The target was an archaeal protein containing an HVO-2753-like zinc-binding pocket domain, a small zinc finger: MASAIATQFPPVHEAAPIRICSSCKKPIVPGEKAVSFRCPNCGAVMFWRCQKCRSMVIIYKCPNCGFEGP

The starting design was an 89-residue minibinder: SLIIQKIIDFLKNNGLDKLGKVKIKQKDDRYFVIIFTKKKPEEAISEEIIEKLKKYFEVLGFVVFIELAEDNNNPDEGEIDITLRPKQN

The site combined nonpolar target residues (V35, F37, W48, V57, I59, F67 and P70) with charged ones (K33, R54 and E68). The binder laid a four-stranded sheet across this surface, and the loop between its third and fourth strands ran beside the target backbone from G31 to A34. All structures and outcomes here were computed predictions, and nothing was measured in a laboratory. Each variant carried substitutions in the binder and was compared with the template, meaning the best design up to that point.

## Variant 1: the third strand

With E67->D and A69->M, predicted affinity was lower than for the starting design, which remained the template. E67 had rested against target F37, whereas the shorter aspartate only grazed target F37, R38 and P40. M69 met target V35 and F37, as alanine had. Lost reach at position 67 may have mattered, but so may the added bulk at 69.

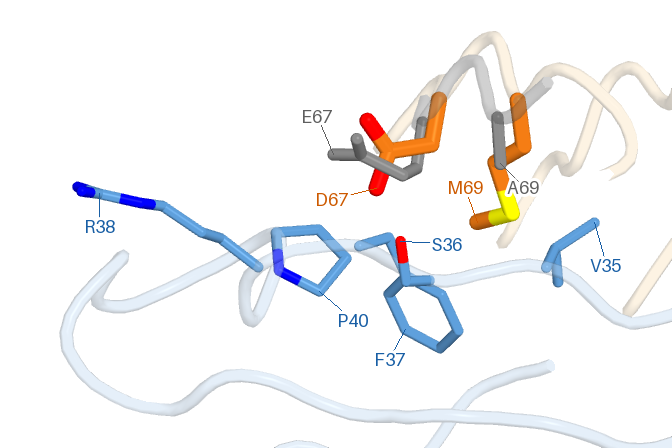
A69->M and E67->D near target V35, F37 and P40, with old side chains in gray, new ones in orange and target residues in blue. Throughout, dashed lines are the polar contacts of just the one model drawn; some don't hold up in repeat predictions, and the text doesn't count them.

## Variant 2: charged positions in the sheet

The combination K27->H, R30->A and E67->D was predicted to be damaging. K27 and R30 had both formed salt bridges with target E68. H27 merely brushed target I59, and A30 made no lasting contact. Since D67 stayed against target F37 this time, the lost charge pairing is the likelier explanation.

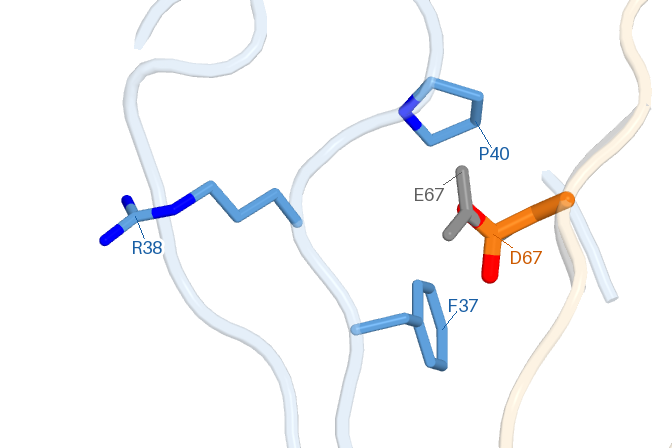
E67->D beside target F37, R38 and P40.

## Variant 3: the loop and fourth strand

N72->H and E79->D were predicted to be tolerated, leaving the template unchanged. H72 preserved the loop's backbone hydrogen bond with target A34 and its contact with target W48, and added a hydrogen bond to the backbone of target E32. D79 kept the salt bridge to target R54 but no longer lay against target V35. The main polar interactions survived, which may explain the even result.

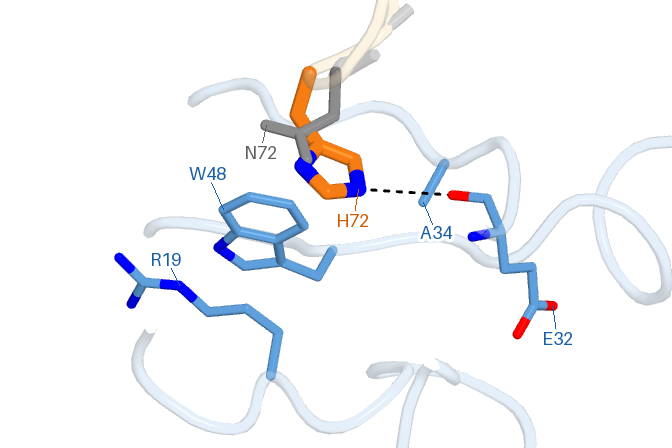
N72->H among target E32, A34 and W48.

## Variant 4: methionines on neighbouring strands

Introducing F65->M and T83->M lowered predicted affinity. M65 retained the ring's contacts with target N41 and F67 and also reached target P40. M83 extended from target F67 to P40 and P70. These broader contacts do not explain the loss, although holding flexible methionines still can carry a cost.

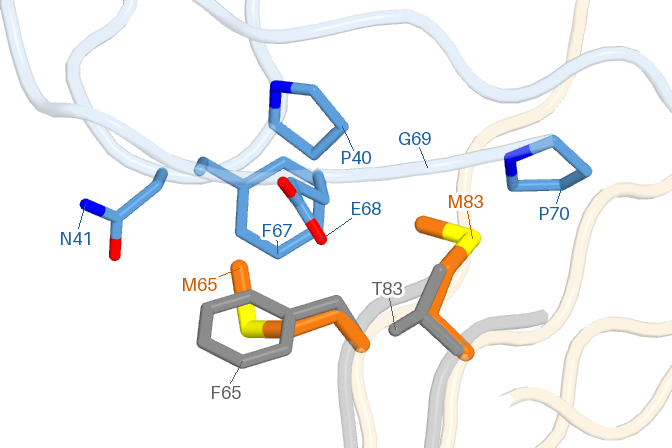
F65->M and T83->M near target P40, N41, F67 and P70.

## Variant 5: positions 65 and 79

F65->I with E79->Q left predicted affinity about the same, and neither was kept. Isoleucine still covered target F67, exchanging target N41 for P40. Glutamine replaced the salt bridge to target R54 with a hydrogen bond. Apparently neither an aromatic ring at 65 nor a charge at 79 was essential.

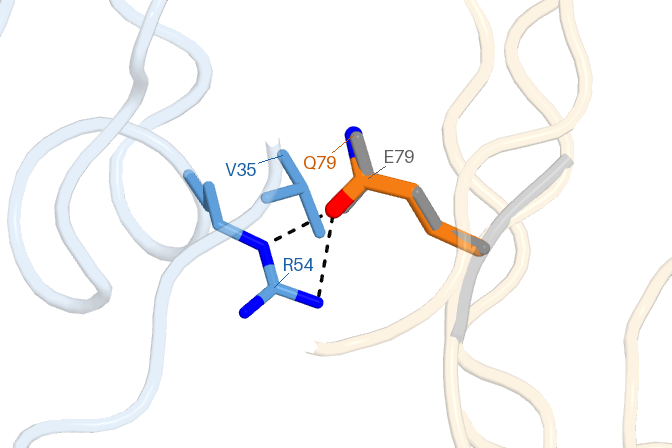
E79->Q beside target V35 and R54.

## Variant 6: the first and fourth strands

After K25->R, K27->Q and D81->T, predicted affinity was much lower. R25 bonded to the backbone of target V57 as lysine had, and T81 stayed on target P70. Q27 still touched target I59 but, being neutral, lost the salt bridge to target E68. That loss echoed variant 2 and plausibly contributed, although binder A69 and D71 also lost contacts with target F37 and A34, respectively.

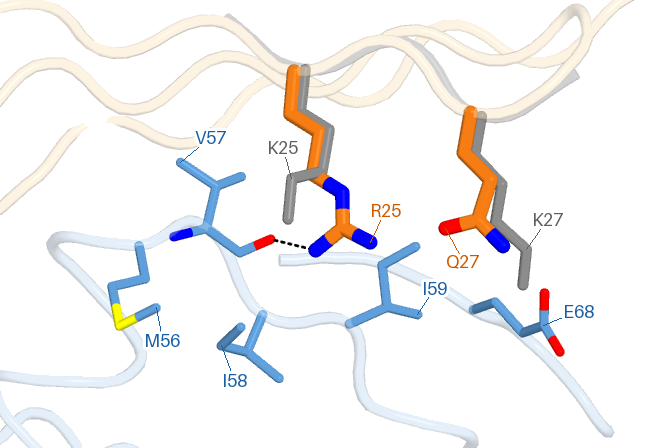
K25->R and K27->Q near target V57, I59 and E68.

## Variant 7: positions 25 and 67

The pair K25->R and E67->Q was predicted to be advantageous, and this variant became the template. Arginine, with its broad hydrogen-bonding head, now engaged the backbone of target M56 as well as V57. Q67 kept target F37, reached target P40 and bonded to the backbone of target P70. An amide can donate hydrogen bonds where a carboxylate cannot, which may have suited this spot, but either substitution could account for the gain.

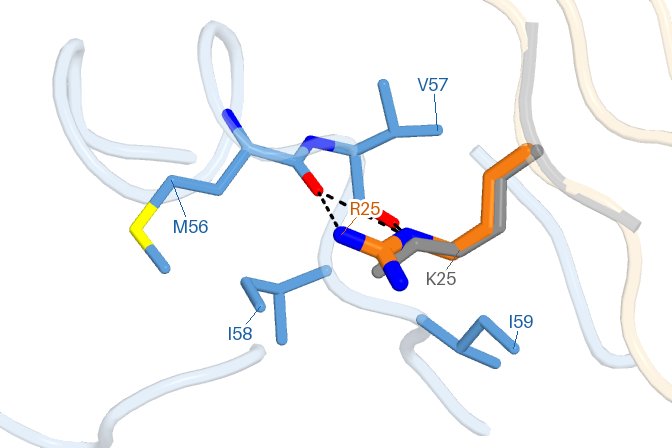
K25->R alongside target M56, V57 and I59.

## Variant 8: amides to acids

Together, Q67->E and N73->D were predicted to be strongly damaging. Restoring glutamate left position 67 touching only target F37. In the loop, N73 had hydrogen-bonded to the backbone of target G31 and E32, which aspartate scarcely reached. Both substitutions removed a donor and placed negative charge near target backbone, a likely shared cause.

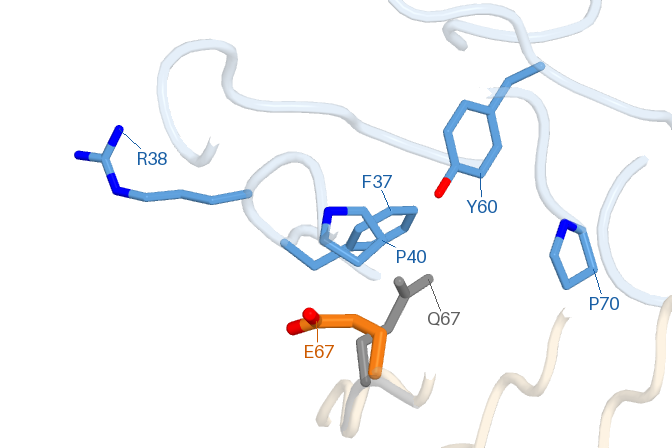
Q67->E near target F37, P40 and P70.

## Variant 9: polar to aliphatic

Predicted affinity was far lower with N72->V, D81->V and T83->L. V72 held the backbone bond to target A34 but left target W48 for A34, V35 and S36. V81 and L83 kept their predecessors' partners, target P70 and F67, while binder F65 lost target P40 and N41. Leaving the tryptophan, removing the acid at 81 or disturbing nearby packing could each have contributed.

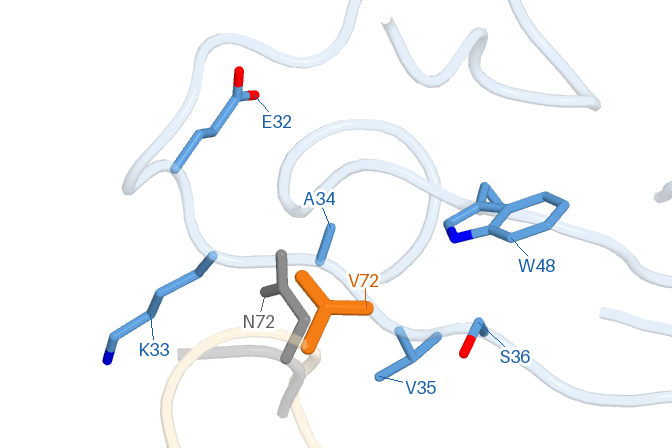
N72->V among target A34, V35, S36 and W48.

## Variant 10: the first helix and fourth strand

I8->L and E79->S gave higher predicted affinity, and both entered the template. Position 8 had no stable target contact before or after. Serine gave up glutamate's packing and salt bridge for a hydrogen bond to target R54. Meanwhile, binder D71 and T83 gained bonds to the backbone of target A34 and E68, respectively. A smaller residue at 79 may have let the sheet settle differently, though an indirect effect of L8 cannot be excluded.

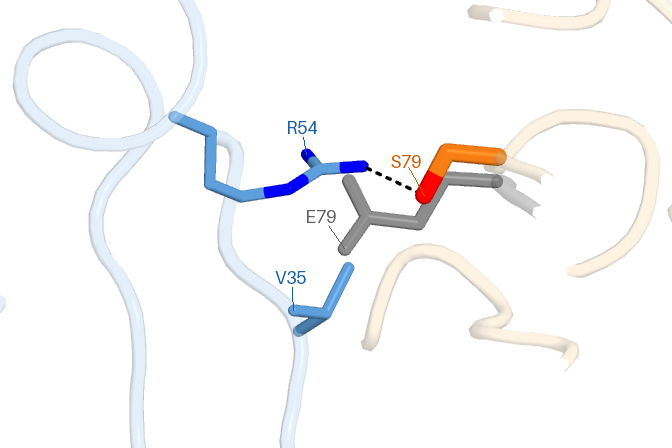
E79->S beside target V35 and R54.

## Variant 11: across the sheet

I24->L, V33->T and Q67->V were predicted to be severely damaging. In the template, I24 and V33 only skimmed target V57 and P70, while Q67 lay on target F37. The variant could not be placed reliably on the target, so there were no new contacts to interpret. The cause could lie in the binder's own fold or at the interface.

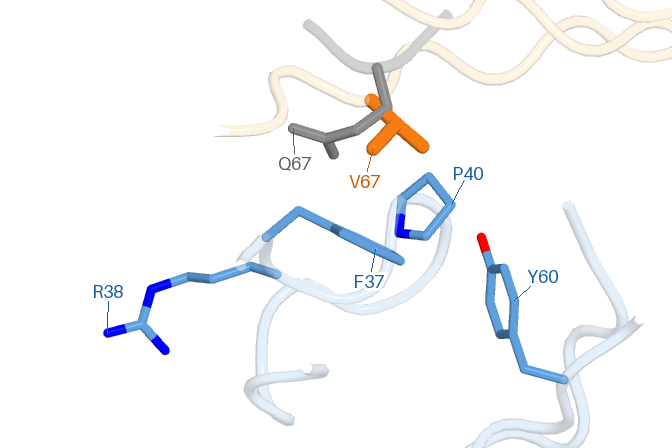
Q67->V with target F37, R38, P40 and Y60.

## Variant 12: redistributing charge

With R30->M, A69->D and E77->G, predicted affinity was lower. Methionine touched target E68 but could not pair with its charge, and glycine removed the loop's salt bridge to target K33. D69 put a carboxylate against nonpolar target V35, where alanine had been. Any of these could have been costly.

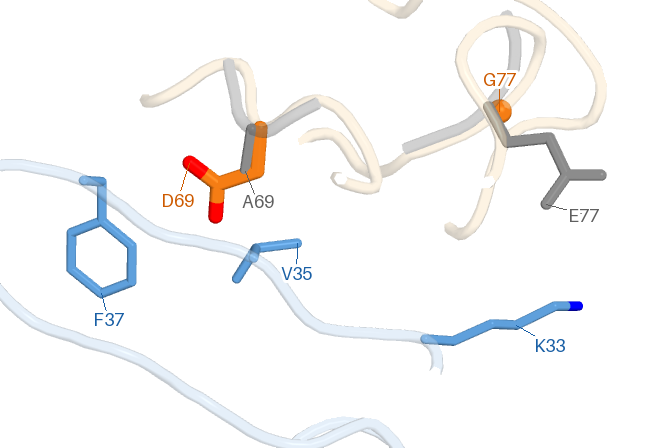
A69->D and E77->G near target K33, V35 and F37.

## Variant 13: neutral to charged

The set F36->K, F65->E and Q67->E made predicted affinity much lower. F36 had lain against target R54 and S55, whereas lysine brought a positive charge close to that arginine. E65 and E67 set acids against the rings of target F67 and F37. Repulsion and the cost of stripping water from charged groups probably both played a part.

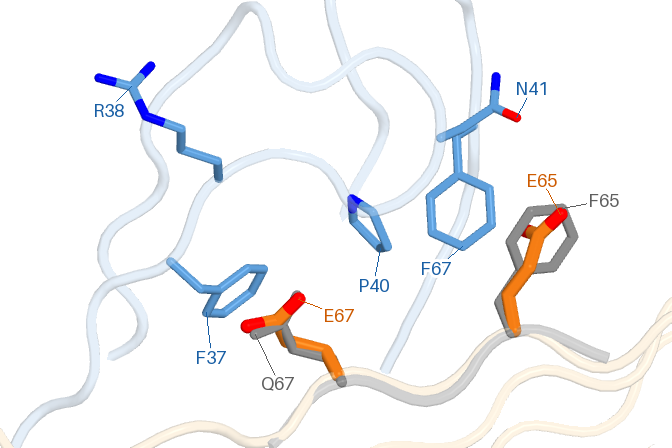
F65->E and Q67->E near target F37, N41 and F67.

## Variant 14: the second and fourth strands

R30->H, F36->L and S79->Y were predicted to be highly damaging. Histidine lost the salt bridge to target E68, and leucine failed to maintain the ring's contact with target R54 and S55. Tyrosine pressed against target V35 and R54 without serine's hydrogen bond. Its extra surface evidently did not offset these losses.

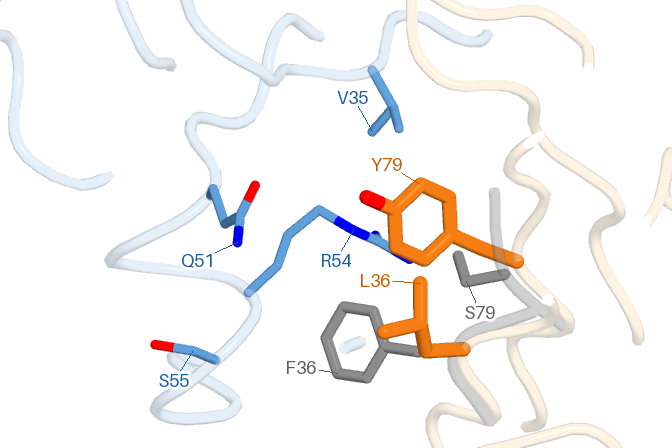
S79->Y and F36->L around target V35, R54 and S55.

## Variant 15: positions 12, 69 and 72

Predicted affinity was higher with K12->R, A69->L and N72->I, and all were carried forward. Helix position 12 remained out of steady contact. L69 spanned target V35 and F37, where the template's alanine reached only V35. I72 kept the backbone bond to target A34 and covered target A34 and V35 while, unlike valine earlier, retaining target W48.

Fuller coverage of this nonpolar patch is a reasonable explanation. Other contacts also shifted: binder D81 gained a salt bridge to target R54, and Q67 left target F37 and bonded to the backbone of target R38.

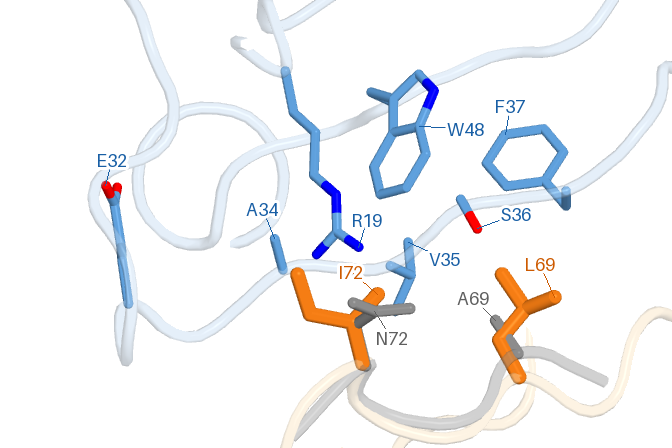
N72->I and A69->L with target A34, V35, F37 and W48.

## Variant 16: phenylalanines in the sheet

F32->V with F65->S was predicted to be very damaging, so the template stood. F32 had stretched over target I59, E68, G69 and P70, while valine reached only target V57 and P70. Serine lost touch with target N41 and F67, and binder K27 lost its salt bridge to target E68. The smaller side chains probably left this face poorly covered.

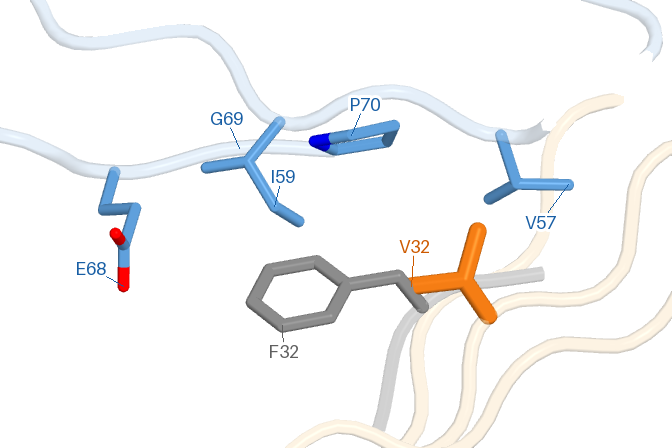
F32->V near target V57, I59, E68 and P70.

## The resulting design and its lessons

The best design was variant 15: SLIIQKILDFLRNNGLDKLGKVKIRQKDDRYFVIIFTKKKPEEAISEEIIEKLKKYFEVLGFVVFIQLLEDINNPDEGSIDITLRPKQN

It carried I8->L, K12->R, K25->R, E67->Q, A69->L, N72->I and E79->S, and its predicted affinity was much higher than that of the starting design, with a confidently modelled interface.

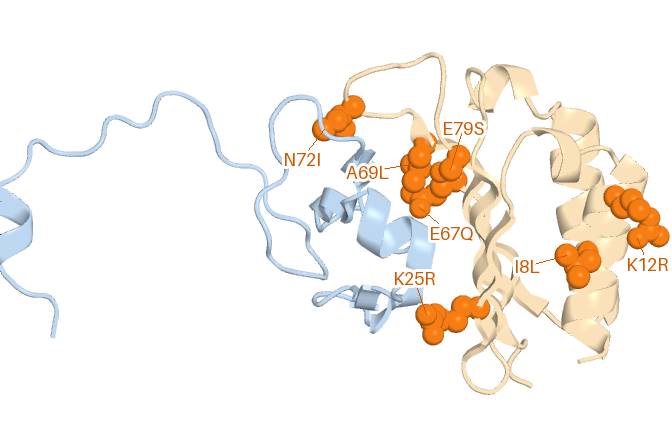
The whole final complex, with the target in pale blue, the binder in pale orange and side chains that differ from the start as orange spheres.

Because substitutions always came in groups, the preferences of single positions are inferences. The predictions favored substantial nonpolar side chains on the binder: F32 over target I59 and P70, F36 against target R54 and S55, phenylalanine or isoleucine at 65 on target F67, and L69 and I72 across target V35, F37 and W48.

Around these, they favored matched charges, with K27 and R30 facing target E68, E77 facing target K33 and D81 facing target R54. The donors R25, Q67 and N73 suited the exposed target backbone, and a small polar serine suited position 79.

The predictions disfavored variants that broke the pairing with target E68, shrank the rings at 32 or 36, put a positive charge at 36, or placed acids at 65, 67, 69 or 73. Nonpolar bulk was not favored everywhere: tyrosine at 79, valine at 81, and methionine or leucine at 83 appeared only in variants with lower predicted affinity.